# A nanobody against ribonuclease E inhibitor RraB

Target, RraB from Flavobacteriaceae: MKLIDKSTILEVFEDIRQKGEWDINRELLYGYFFLDENRQKLKTVGDNLKKNGYTFVDIFKAESEENEKAEMYYLHIEKVEIHSVDSLFERNIEFYKVAEKFGINSYDGFDIGDV

Starting nanobody, numbered sequentially like the target: QVQLQESGGGLVQAGGSLRLSCAASGTILSTYSAGWYRQAPGKEREFVATISRRGRTNYADSVKGRFTISRDNAKNTVYLQMNSLKPEDTAVYYCAVIGYRVGPTSEDYHYWGQGTQVTVSS

All structures and binding outcomes here are computed predictions, not experimental measurements.

## 1. Positions 56 and 102

With leucine in place of the nanobody's Arg56 (CDR2) and phenylalanine in place of Val102 (CDR3), predicted binding is greatly reduced. No reliable pose emerges. Leucine cannot keep arginine's salt bridge to target Asp114, and phenylalanine may crowd valine's seat against target Ile4 and Phe110.

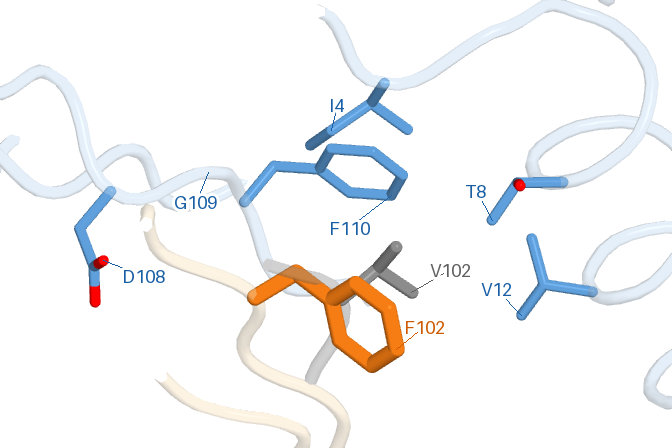
Phenylalanine in place of Val102, overlaid on the earlier pose near target Ile4 and Phe110, with old side chains gray, new ones orange and target residues blue. Only one of the repeated predictions is pictured each time, with dashes for its possible hydrogen bonds; a bond that most other predictions lack is treated as absent in the text.

## 2. Positions 100 and 107

Proline in place of Tyr100 and asparagine in place of Glu107 are expected to hurt badly. The complex is not confidently placed. Tyr100 rests on target Val12, Ile16 and Trp22 and hydrogen-bonds to Glu21 and, backbone to backbone, Ile112. Proline lacks both the aromatic ring and a backbone NH, a plausible cause.

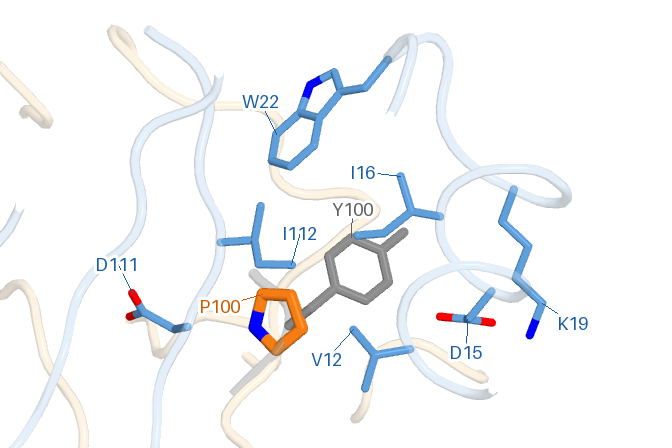
Proline in place of Tyr100, near target Val12, Trp22 and Ile112.

## 3. Positions 33 and 107

Aspartate in place of Ser33 (CDR1) and valine in place of Glu107 come out far ahead in the prediction. Serine only grazes target Asp114, whereas aspartate hydrogen-bonds to its backbone. Valine, lightly touching target Thr8 and Val12, removes a negative charge beside Glu11. Either could explain the gain, and both enter the baseline, the best design so far.

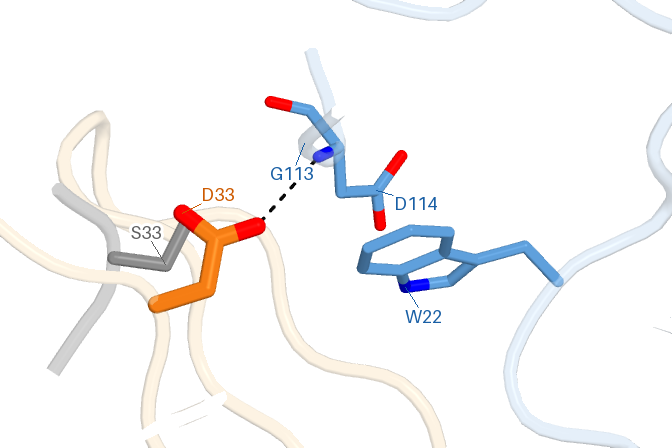
Aspartate in place of Ser33, near target Trp22 and Asp114.

## 4. Positions 103 and 104

Threonine in place of Gly103 and alanine in place of Pro104 leave predicted binding essentially unchanged. Threonine leans on target Asp108, as proline did, while alanine meets target Lys2. The loop seems to trade comparable contacts, and the baseline stays.

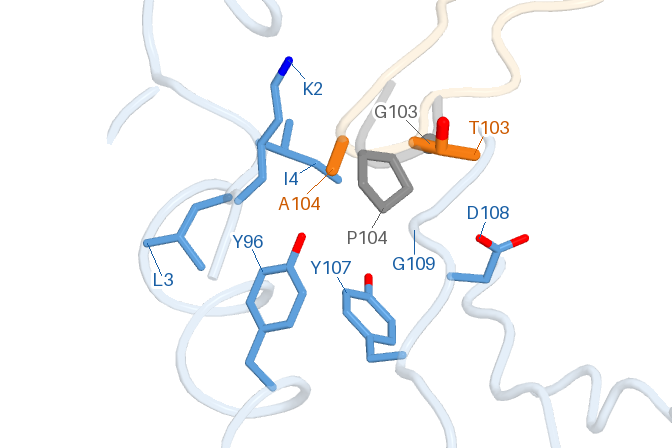
Threonine in place of Gly103 and alanine in place of Pro104, near target Lys2 and Asp108.

## 5. Positions 33 and 52

The candidate with glutamate in place of Asp33 and glycine in place of Ser52 is far inferior by the score. Glutamate keeps the bond to target Asp114's backbone and adds one to Trp22, but brings its charge near Asp114's own. Glycine gives up serine's hydrogen bond to the target Val115 backbone. Both costs may contribute.

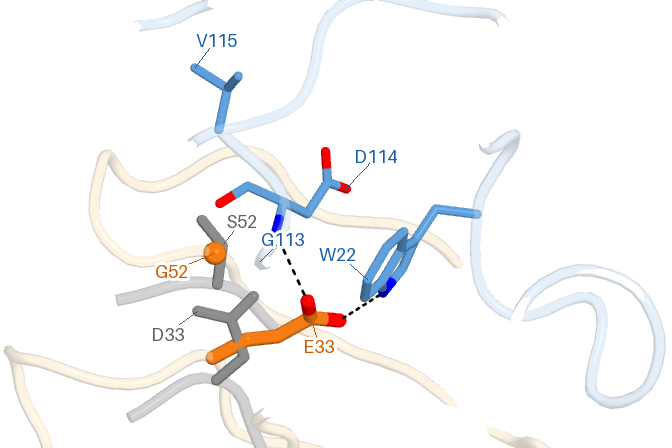
Glutamate in place of Asp33 and glycine in place of Ser52, near target Trp22, Asp114 and Val115.

## 6. Positions 28, 34, 104 and 109

Aspartate in place of Ile28, leucine in place of Ala34, alanine in place of Pro104 and arginine in place of Tyr109 are together predicted to be advantageous. Arginine turns tyrosine's packing against target Asp15 into a salt bridge, and alanine's backbone hydrogen-bonds to target Asp108. These polar links may account for the gain, since the two CDR1 positions make no lasting contact. All four edits join the baseline.

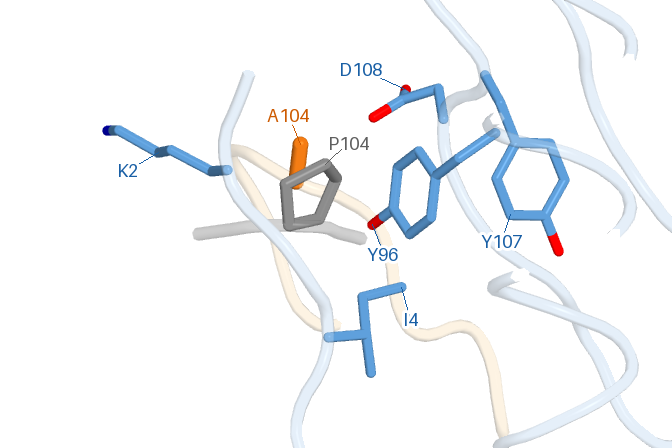
Alanine in place of Pro104, near target Lys2 and Asp108.

## 7. Positions 33, 100, 102 and 109

Predicted binding is sharply reduced by asparagine in place of Asp33, serine in place of Tyr100, threonine in place of Val102 and lysine in place of Arg109. No dependable pose remains. Serine and threonine put polar groups where nonpolar surfaces met target Val12, which may matter more than the other, conservative edits.

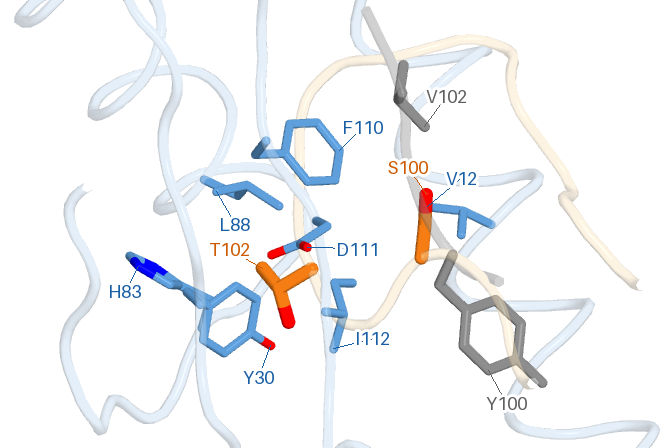
Serine in place of Tyr100 and threonine in place of Val102, overlaid on the earlier pose near target Val12 and Phe110.

## 8. Positions 50, 58, 100 and 104

Serine in place of Thr50, proline in place of Asn58, asparagine in place of Tyr100 and tyrosine in place of Ala104 come out far behind in the prediction. The pose shifts. Position 50 leaves target Glu21, position 58 loses its hydrogen bond to Asp114, and Asn100 merely brushes Phe110 and Asp111. Tyr104's added contact with target Lys2 apparently cannot compensate.

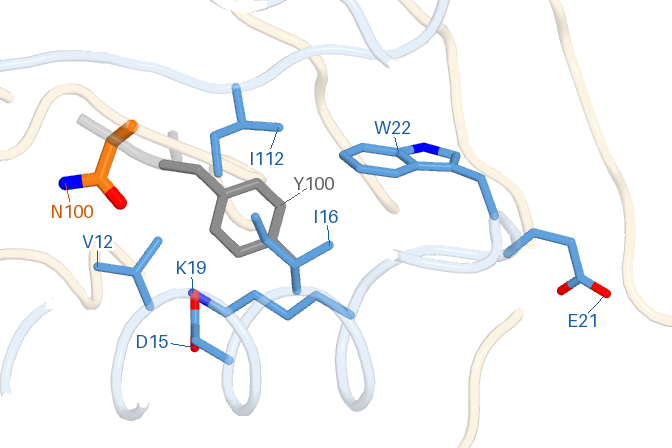
Asparagine in place of Tyr100, near target Val12, Ile16 and Trp22.

## 9. Positions 56 and 100

Glutamine in place of Arg56 and phenylalanine in place of Tyr100 are predicted to be very damaging. The salt bridge to target Asp114 disappears, and phenylalanine, despite its ring, only skims target Phe110 and Asp111. Tyrosine's hydroxyl may help seat the ring by bonding to target Glu21, though the paired edit prevents a firm conclusion.

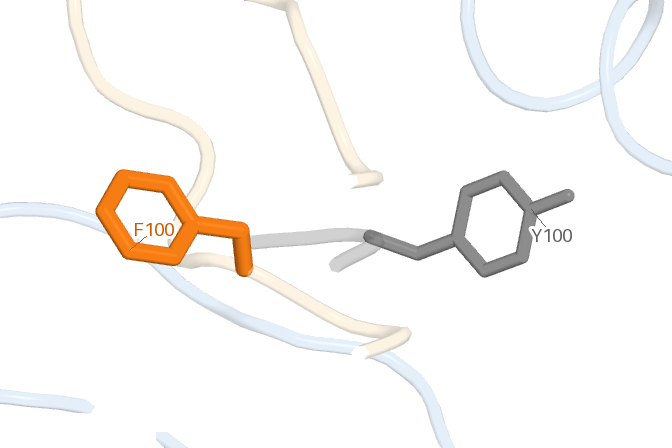
Phenylalanine in place of Tyr100, with the old binder overlaid on the new pose.

## 10. Positions 99 and 108

With valine in place of Gly99 and isoleucine in place of the nanobody's Asp108, predicted binding is improved. Neither position touches the target consistently, before or after, so direct contacts do not explain it. The edits may steady CDR3: Arg101 gains a hydrogen bond to the target Phe110 backbone, and Arg109 now rests on target Val12. Both edits are carried forward.

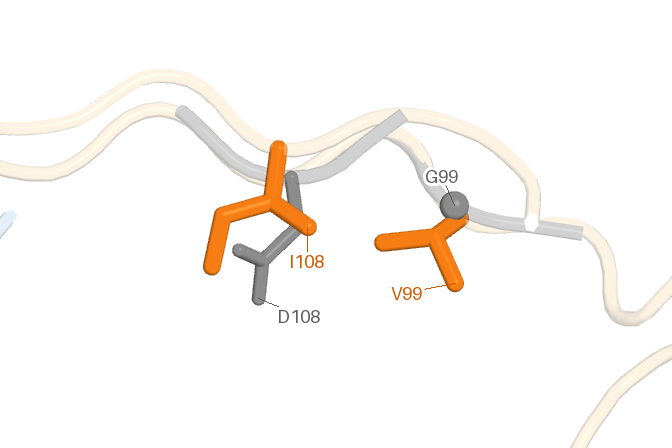
Valine in place of Gly99 and isoleucine in place of the nanobody's Asp108.

## 11. Positions 56 and 101

Proline in place of Arg56 and isoleucine in place of Arg101 are expected to hurt severely. Proline loses contact with target Val115. Arg101 lies against target Phe33 and Asp111, forms a salt bridge with Asp108 and bonds to the Asp108 and Phe110 backbones. Short, uncharged isoleucine keeps only faint contacts.

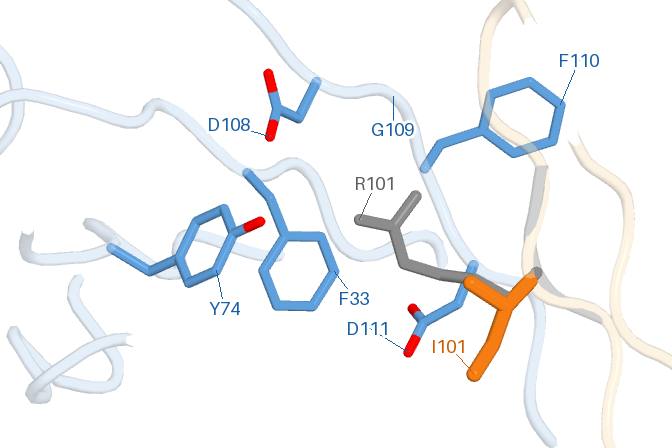
Isoleucine in place of Arg101, near target Phe33, Asp108 and Asp111.

## 12. Positions 52, 56, 58 and 109

Asparagine in place of Ser52, proline in place of Arg56, threonine in place of Asn58 and leucine in place of Arg109 are inferior by the score. Asn52 bonds to target Asp114, but positions 56 and 58 disengage, and leucine touches target Asp15 without a salt bridge. The drop is smaller than for candidate 11, which shares Pro56, suggesting that losing Arg101 mattered there.

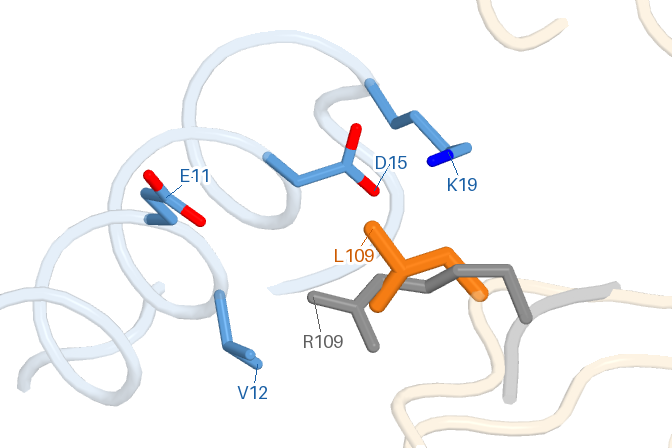
Leucine in place of Arg109, near target Val12 and Asp15.

## 13. Positions 50 and 52

Tyrosine in place of Thr50 and arginine in place of Ser52 fall far behind in the prediction. Both hydrogen-bond to target Asp114, but threonine's contact with Glu21 and serine's bond to Val115 vanish, and the nanobody's Asp33 stops packing against target Trp22. The bulk probably disturbs a close fit.

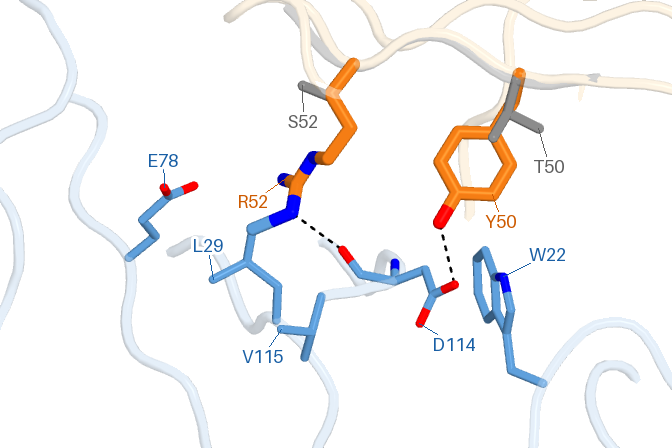
Tyrosine in place of Thr50 and arginine in place of Ser52, with the old binder overlaid on the new pose near target Asp114 and Val115.

## 14. Positions 98 and 100

Given phenylalanine in place of Ile98 and tryptophan in place of Tyr100, predicted binding is much reduced. Phenylalanine loses isoleucine's hold on target Trp22. Tryptophan packs broadly and bonds to target Asp15, but not to Glu21, which framework Tyr37 also releases. Larger rings seem to displace neighbouring contacts.

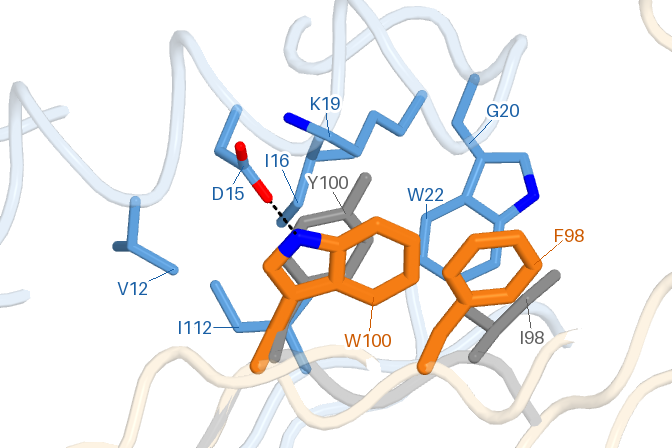
Phenylalanine in place of Ile98 and tryptophan in place of Tyr100, near target Asp15, Lys19 and Trp22.

## 15. Positions 98, 100, 102 and 109

Valine in place of Ile98, glutamate in place of Tyr100, isoleucine in place of Val102 and methionine in place of Arg109 are predicted to be highly damaging. The pose becomes uncertain. Glutamate would bring negative charge to a nonpolar patch flanked by target Asp15 and Glu21, while methionine cannot form the Asp15 salt bridge.

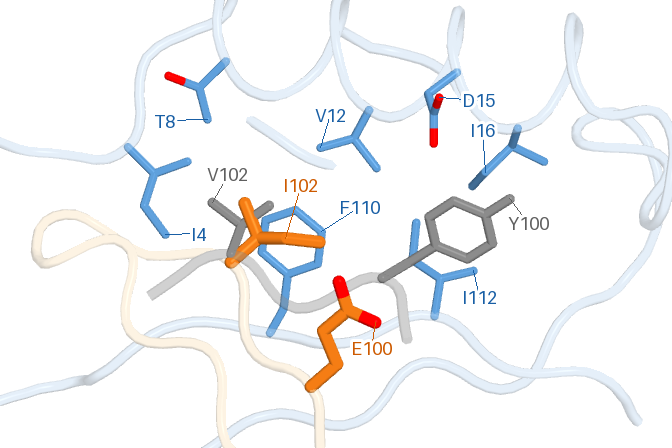
Glutamate in place of Tyr100 and isoleucine in place of Val102, near target Val12, Asp15 and Phe110.

## 16. Positions 33, 52, 53 and 98

Glycine in place of Asp33, arginine in place of Ser52, glutamate in place of Arg53 and glutamate in place of Ile98 are expected to hurt greatly. No trustworthy pose is found. Likely contributors are the charge reversal opposite target Glu78, Arg53's salt-bridge partner, and a carboxylate where isoleucine met target Trp22.

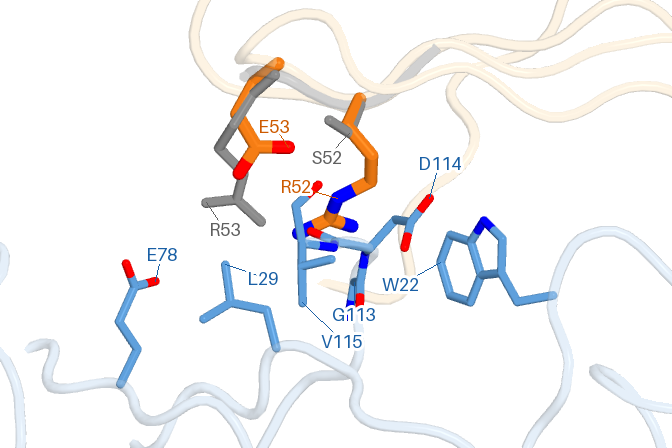
Arginine in place of Ser52 and glutamate in place of Arg53, overlaid on the earlier pose near target Glu78 and Asp114.

## What the predictions favor

Candidate 10 is the best overall, with a confidently modelled interface and predicted binding far above the start. It carries Asp28, Asp33, Leu34, Val99, Ala104, Val107, Ile108 and Arg109.

Final sequence: QVQLQESGGGLVQAGGSLRLSCAASGTDLSTYDLGWYRQAPGKEREFVATISRRGRTNYADSVKGRFTISRDNAKNTVYLQMNSLKPEDTAVYYCAVIVYRVGATSVIRHYWGQGTQVTVSS

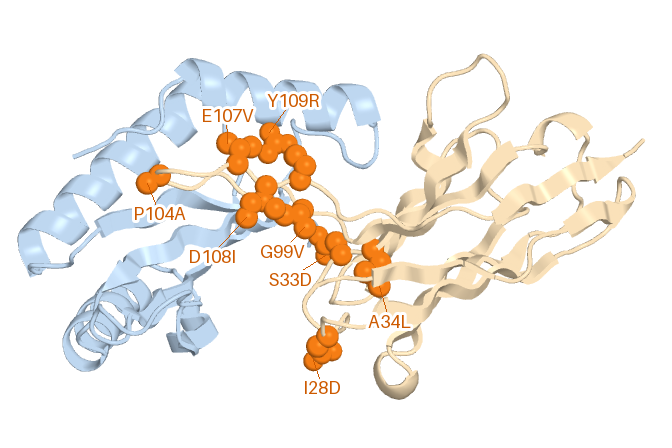
The final complex, with the target pale blue, the binder pale orange and side chains that differ from the start as orange spheres.

Because edits came in groups, individual preferences are inferences. In CDR3, the predictions favor tyrosine at 100, covering target Val12, Ile16 and Trp22 and bonding to Glu21; every candidate replacing it falls far behind. They also favor moderately sized nonpolar neighbours, Ile98 against target Trp22 and Val102 against Ile4 and Phe110, along with backbone pairing to target Phe110 and Ile112.

Around this core, the target's acidic residues suit arginine: at 53 and 54 for Glu78, at 101 for Asp108 and at 109 for Asp15. Compact polar side chains fit elsewhere, with Asp33, Ser52 and Asn58 bonding to the target's terminal Asp114 and Val115, and Thr50 resting on Glu21.

The predictions argue against bulk at nanobody positions 50, 52 and 98, acidic side chains facing the target's carboxylates, and giving up Arg56 or Arg101.